Q: A tryptophan lies among phenylalanines and leucines at this site on cytokinin riboside 5'-monophosphate phosphoribohydrolase from Actinomycetota.

The target is: MRIAVYCSASSSIDQKYLDLAFDIGVAIANVGADLVWGGGQISMMGAAAKGARERGAKTFGVIPEKLVTVEFEDPEATEMFIVSNMRTRKAKIEELADAFIMLPGGIGTLEEFFEIWVGRKLGYHSKPVVVCDPYGTFALLRSALDYLSDEEFIGANPNELVAWCSDIPSTILACTK

The starting minibinder is: NDEREELEAMLEDLEEMIEKMMQILENMEKQGEEGTDMYKLLKLLYEILQRMYDEVEEELANQ

Predicted starting complex, target first:
Amino acid sequence: MRIAVYCSASSSIDQKYLDLAFDIGVAIANVGADLVWGGGQISMMGAAAKGARERGAKTFGVIPEKLVTVEFEDPEATEMFIVSNMRTRKAKIEELADAFIMLPGGIGTLEEFFEIWVGRKLGYHSKPVVVCDPYGTFALLRSALDYLSDEEFIGANPNELVAWCSDIPSTILACTK
Amino acid sequence: NDEREELEAMLEDLEEMIEKMMQILENMEKQGEEGTDMYKLLKLLYEILQRMYDEVEEELANQ
Repeated sequence: MRIAVYCSASSSIDQKYLDLAFDIGVAIANVGADLVWGGGQISMMGAAAKGARERGAKTFGVIPEKLVTVEFEDPEATEMFIVSNMRTRKAKIEELADAFIMLPGGIGTLEEFFEIWVGRKLGYHSKPVVVCDPYGTFALLRSALDYLSDEEFIGANPNELVAWCSDIPSTILACTK
Repeated sequence: NDEREELEAMLEDLEEMIEKMMQILENMEKQGEEGTDMYKLLKLLYEILQRMYDEVEEELANQ
């Protein structure tokens, strides 16, 4: 089983988010799953890969050729897929993963979330889409999905498409059920 | 041919979502909500739907 982690690549981020990413990596490994991630060593990406690897999980990275030096491609990955661009990076991660975890992040993380969420909404995949948000960072996103449900865009229950979790144990449970 | 039919169905689904998003954003604009974080987030979703539509359309053209 492979679990994808989407998270911030920002070099300026609170330590609590780095700790969260590391602990998610540990938790993925502890349930016998492997990590899929952006392949970089920076910020939350590096922390997640480190946590997973320290507990014996395989790590499958997907990095665009142009970002190899910017995100500092991880030489300790079990396998690294170097792809041509961001679109093919997203498609490859989706292909490799059986479930998706969204951690707090910026605009790029939101873009990744919306793509996976739309795919599930339209029935292009049935894989778990899980948000791990212990700090309420995504309260507005959750409200936006509720608003769209009220406009009959999503249907009756936005939680049917996304598992909203506030802690790591519930996040992993939502990926593996 | 099954693949072509699936791509055409995807375009129809995405077009419907795009049209609904346009109406939602227009109503928010009429109410002066363009500066809100909610509007910006929903506009991001709209832009992503348009990119997904273009990608499916490109794939269909390459048959």

How do they meet?

A: The binder lays two helices across a largely helical, nonpolar patch around target Trp117, with charged residues at its rim. All structures and binding effects here are computed predictions, not measurements.

Q: What do the binder edits Met52Gln and Glu58Ile do in the first round?

A: Met52 rests on target Val118, and Glu58 grazes target Arg87. The pair is predicted to impair binding. Gln52 still meets Val118, but Ile58 has no steady partner, and binder Met17, Leu41 and Leu44 lose contacts. Either added polarity beside valine or lost charge near arginine could be responsible.

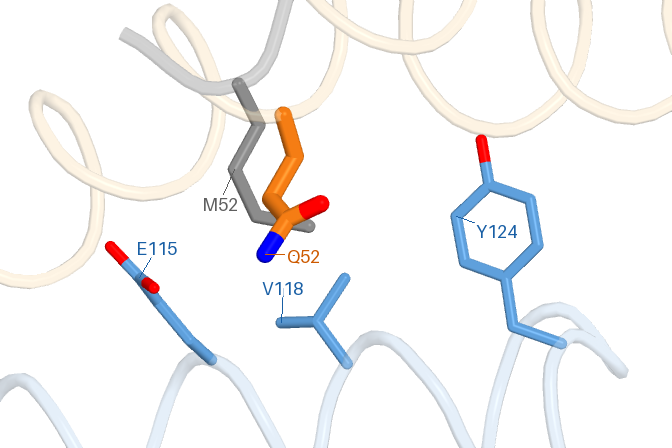
Met52Gln, with the old side chain gray, the new one orange, and target Glu115, Val118 and Tyr124 blue. These views use one predicted model apiece and draw its polar contacts as dashes; the description keeps to bonds found in a majority of the models.

Q: What about Met10Gln?

A: Met10 lies against target Tyr124. The edit is predicted to be neutral and is not kept. Glutamine, similar in length, maintains that contact, which may explain the tolerance.

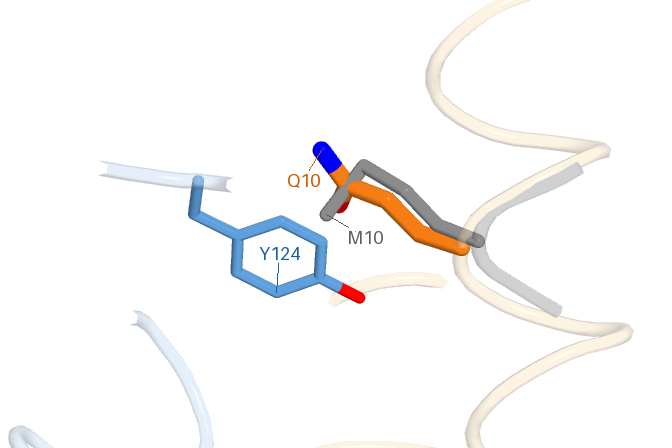
Met10Gln beside target Tyr124.

Q: And Asp13Glu with Asp37Glu?

A: Asp13 touches target Leu122, while Asp37 brushes target Leu140. This variant is a far poorer predicted binder. It has no reliable placement, so contacts cannot show whether one lengthened acid or the combination is at fault.

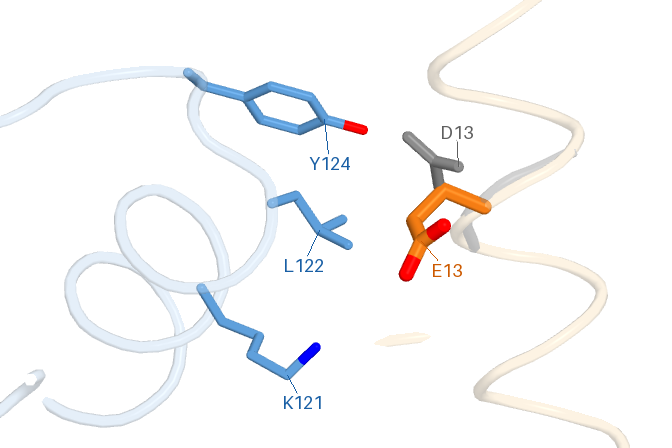
Asp13Glu, overlaid on the earlier design's pose, near target Lys121, Leu122 and Tyr124.

Q: How does Leu45Val fare?

A: Leu45, in the second helix, sits against target Phe114 and Trp117. The edit is predicted to be strongly deleterious. No dependable complex emerges; the shorter valine probably cannot fill the space beside those rings, and it also favors helices less.

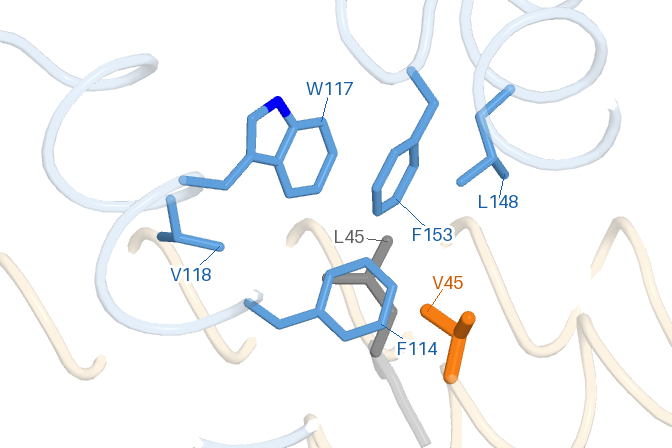
Leu45Val with target Phe114, Trp117 and their neighbors.

Q: What happens with Leu41Ala and Leu42Phe?

A: Leu41 nestles among target Phe114, Leu140, Leu141 and Ala144, and Leu42 meets target Tyr147 and Leu148. The pair underperforms badly in silico. Its binding mode is uncertain. Alanine may leave a cavity, though this round does not separate the edits.

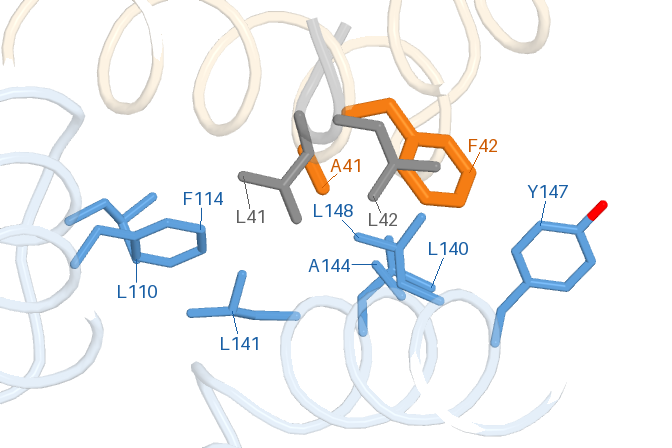
Leu41Ala and Leu42Phe amid target Phe114, Leu140, Tyr147 and Leu148.

Q: And Leu42Val with Glu55Ala?

A: Leu42 contacts target Tyr147 and Leu148; Glu55 leans on target Arg87. Together the edits are computed to be unfavorable. Val42 scarcely reaches Leu148, and Ala55 makes no lasting contact, so both may be too short.

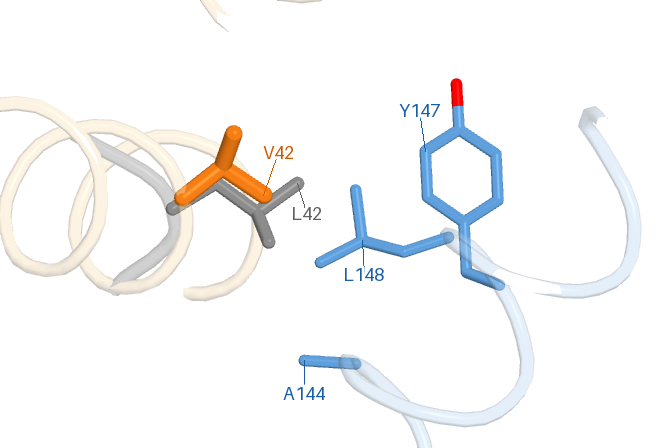
Leu42Val near target Ala144, Tyr147 and Leu148.

Q: What does Ile24Trp do?

A: Ile24, in the first helix, touches target Glu151. The edit is predicted to impair binding severely. The binder cannot be placed with confidence, perhaps because the bulky indole does not fit there.

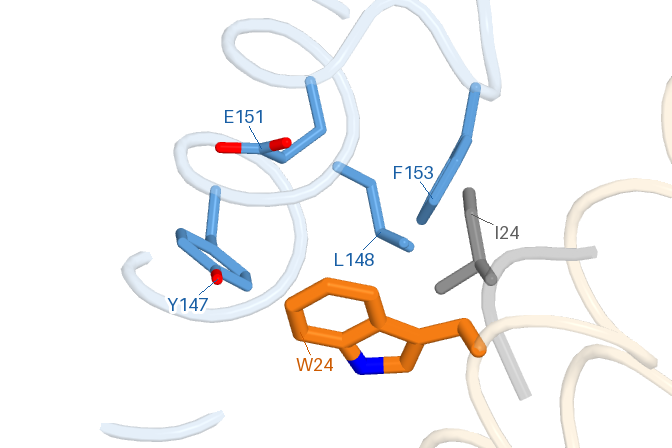
Ile24Trp with target Tyr147, Leu148, Glu151 and Phe153.

Q: How about Met10Arg?

A: Met10 rests on target Tyr124. The variant is a better predicted binder and becomes the working design. Arg10 keeps the packing and adds a backbone hydrogen bond with Tyr124, plausibly the source of the gain. Binder Leu44 also reaches target Ile107, but it does so with the neutral Met10Gln too.

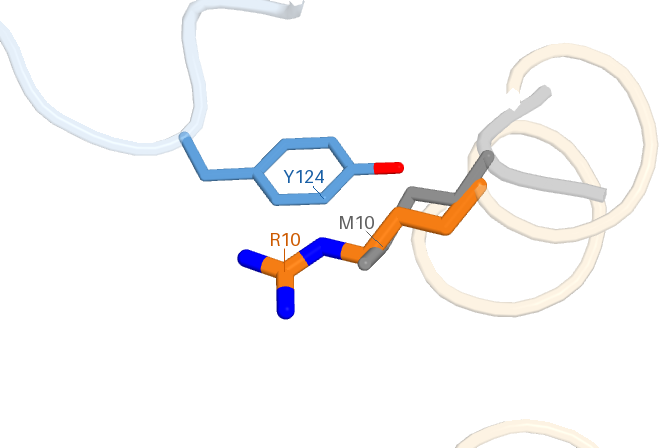
Met10Arg beside target Tyr124.

Q: What does Leu45Val do in this background?

A: Leu45 still lies against target Phe114 and Trp117. The edit is again computed to be highly unfavorable. No convincing arrangement appears, suggesting that Arg10 cannot compensate for poorer central packing.

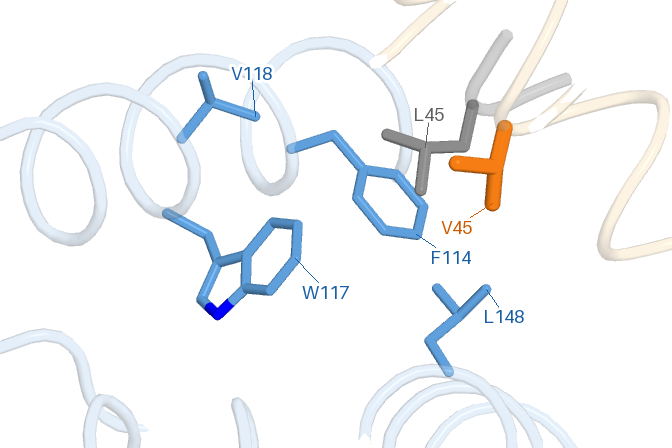
Leu45Val among target Phe114, Trp117, Val118 and Leu148.

Q: And Glu55Tyr?

A: Glu55 touches target Arg87 but sits near the like-charged target Glu115. The variant underperforms in silico. Tyr55 still meets Arg87, while binder Arg10 loses its hydrogen bond and Leu14 leaves target Leu122. An acid's attraction to Arg87 may outweigh the nearby repulsion.

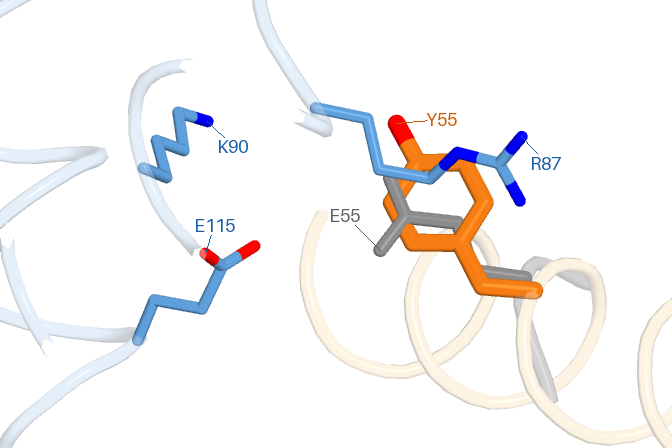
Glu55Tyr with target Arg87, Lys90 and Glu115.

Q: What comes of Arg10Gln with Ile48Val?

A: Arg10 has its backbone hydrogen bond with target Tyr124, and Ile48 contacts target Glu111 and Phe114. The pair is predicted to improve binding, and both edits enter the working design. Gln10 hydrogen-bonds to Tyr124, Val48 adds target Glu115, and binder Leu41 gains target Leu110. Only Val48 distinguishes this design from the neutral Met10Gln variant, so its smaller size may let the helix settle more snugly.

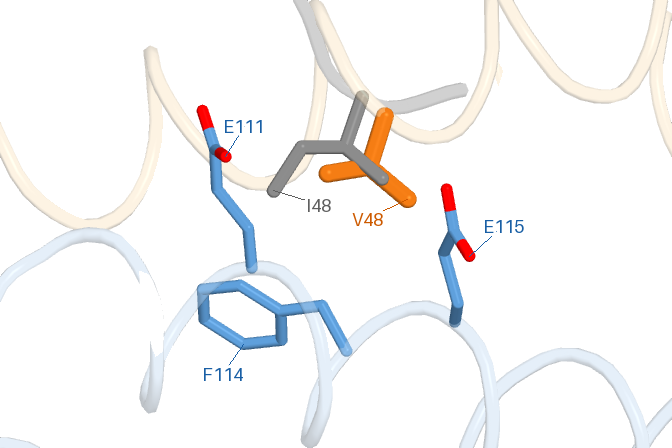
Ile48Val against target Glu111, Phe114 and Glu115.

Q: What about Glu59Arg?

A: Glu59 has no stable contact with the target. The charge reversal is predicted to be neutral and is left out. Arg59 finds no partner either, probably being too distant.

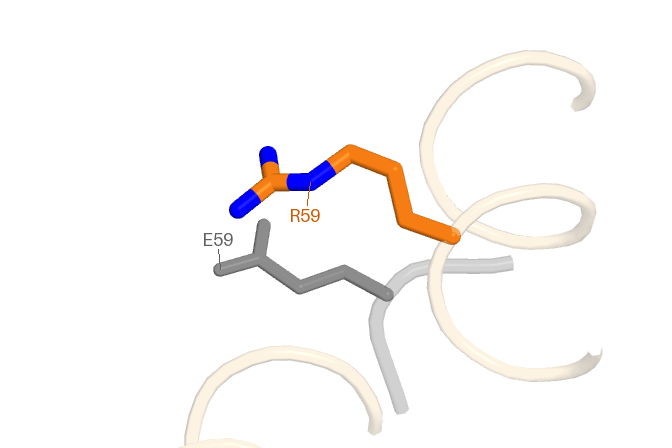
Glu59Arg, with no target residue close enough to draw.

Q: And Ile24Asn with Leu44Met?

A: Ile24 now touches target Tyr147, and Leu44 spans target Leu110, Glu111 and Phe114. The result is a much poorer predicted binder. Its position is unresolved; a polar amide or a more flexible methionine could each disturb the packing.

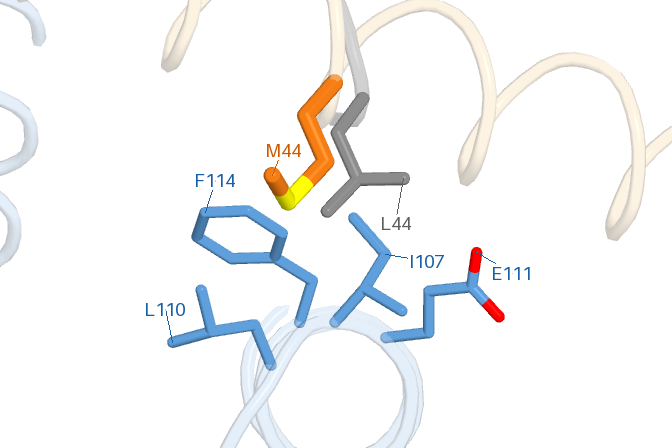
Leu44Met near target Ile107, Leu110, Glu111 and Phe114.

Q: How do Leu45Ser and Glu55Arg fare?

A: Leu45 meets target Phe114 and Trp117, and Glu55 meets target Arg87. The combination is predicted to be severely deleterious. Without a trustworthy structure the cause is conjecture, but serine removes nonpolar bulk, and arginine brings positive charge toward Arg87.

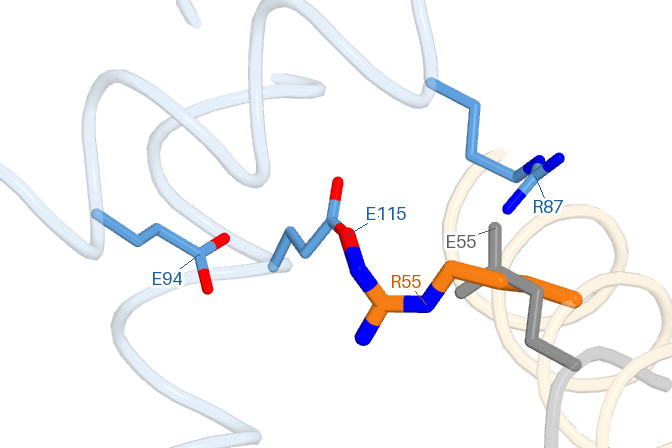
Glu55Arg with target Arg87, Glu94 and Glu115.

Q: What about Asp37Phe with Leu41Ala?

A: Asp37 skims target Leu140, while Leu41 contacts target Leu110, Phe114, Leu140, Leu141 and Ala144. The pair is computed to be unfavorable. Phe37 settles on Leu140, but Ala41 only grazes Phe114. The added ring apparently cannot replace leucine's broad packing.

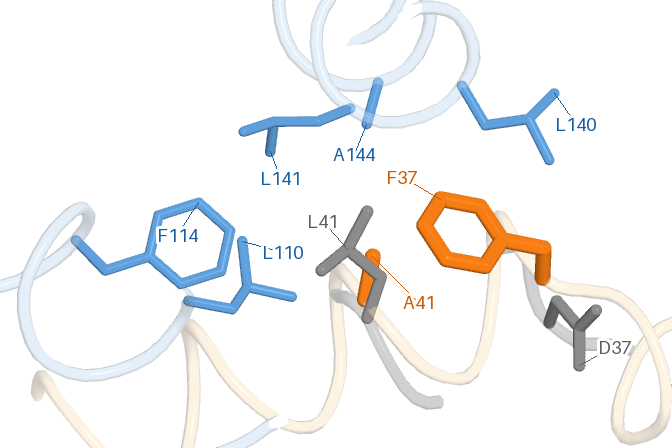
Leu41Ala and Asp37Phe with target Leu110, Phe114, Leu140, Leu141 and Ala144.

Q: And Leu14Gln?

A: Leu14 presses against target Leu122. The variant underperforms greatly in silico. No well-defined complex is found. Glutamine may be too polar for this contact or for the packing between the binder's helices.

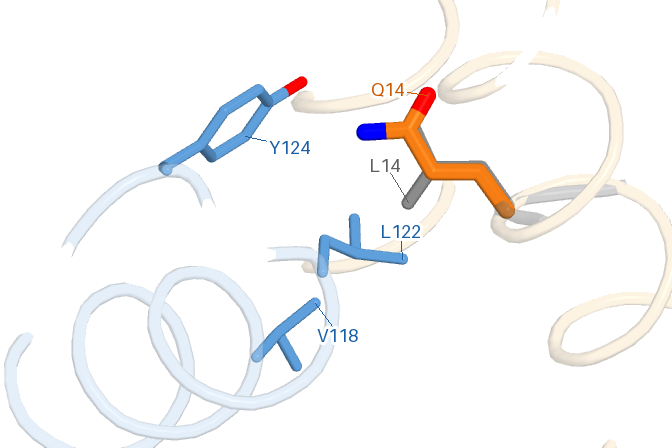
Leu14Gln, superimposed on the earlier design's pose, near target Val118, Leu122 and Tyr124.

Q: What do Leu41Met and Leu45Val do together?

A: Leu41 sits in the cluster around target Leu140, and Leu45 against target Phe114 and Trp117. The edits are predicted to impair binding sharply. Placement is again uncertain. Leu45Val alone behaves this way in earlier rounds, so little can be inferred about methionine.

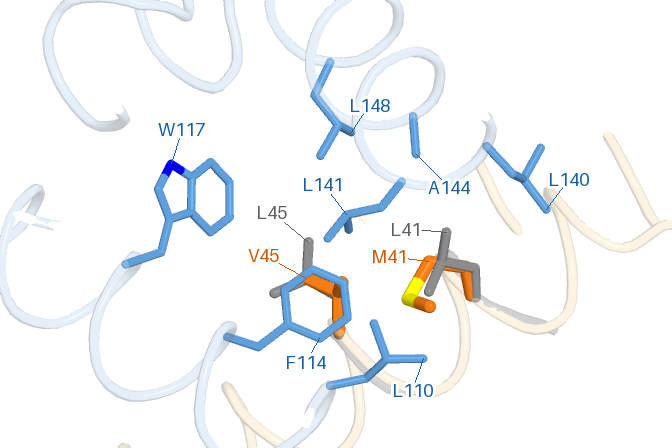
Leu41Met and Leu45Val, laid onto the earlier design's pose, with target Phe114, Trp117 and Leu140.

Q: How about Asp13Glu with Leu42Phe?

A: Asp13 touches target Leu122, and Leu42 touches target Tyr147 and Leu148. This variant outperforms the working design in silico and replaces it. Glu13 adds a salt bridge to target Lys121, Phe42 adds target Ala144, and binder Met21 and Leu45 gain target Leu148 and Phe153, respectively. Longer reach and a broader nonpolar face may both help, though neither edit is isolated. Their earlier poor showings may therefore reflect their companions, Asp37Glu and Leu41Ala, or the different background.

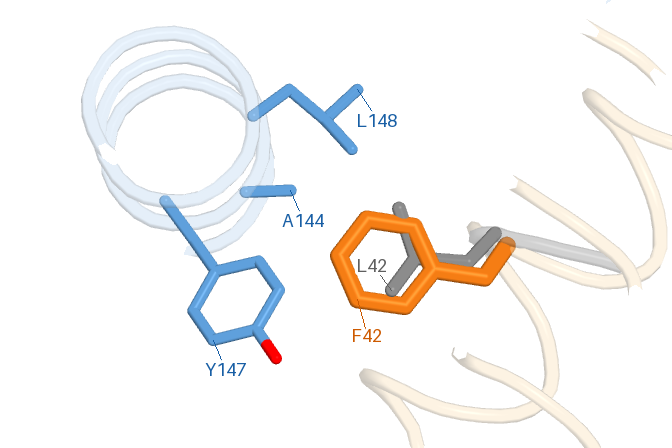
Leu42Phe against target Ala144, Tyr147 and Leu148.

Q: Which design is best overall?

A: The one carrying Met10Gln, Asp13Glu, Leu42Phe and Ile48Val. It is a far better predicted binder than the start, with a confidently modelled interface.

Its sequence is: NDEREELEAQLEELEEMIEKMMQILENMEKQGEEGTDMYKLFKLLYEVLQRMYDEVEEELANQ

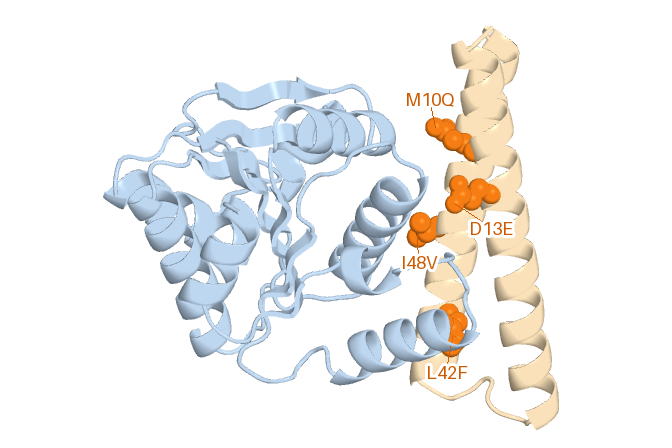
The final complex, with the target pale blue, the binder pale orange, and side chains that differ from the start as orange spheres.

Q: What does this target want from a binder?

A: The predictions favor a closely fitted nonpolar center on the second helix: Leu45 against target Phe114 and Trp117, Leu41 among target Leu110, Leu140 and Leu141, Phe42 over target Tyr147 and Leu148, and a compact Val48. On the first helix, they favor aliphatic Leu14 and Ile24.

At the rim, they favor polar side chains with reach: Gln10 beside target Tyr124, although its hydrogen bond is absent from the final model, Glu13 toward target Lys121, and an acid at binder position 55 near target Arg87. Binder Lys20, Arg51 and Glu58 supply further modelled salt bridges.

The predictions argue most clearly against shrinking Leu45, making Leu14 polar or putting tryptophan at position 24. Paired edits also caution against shortening Leu41 or the side chain at binder position 42.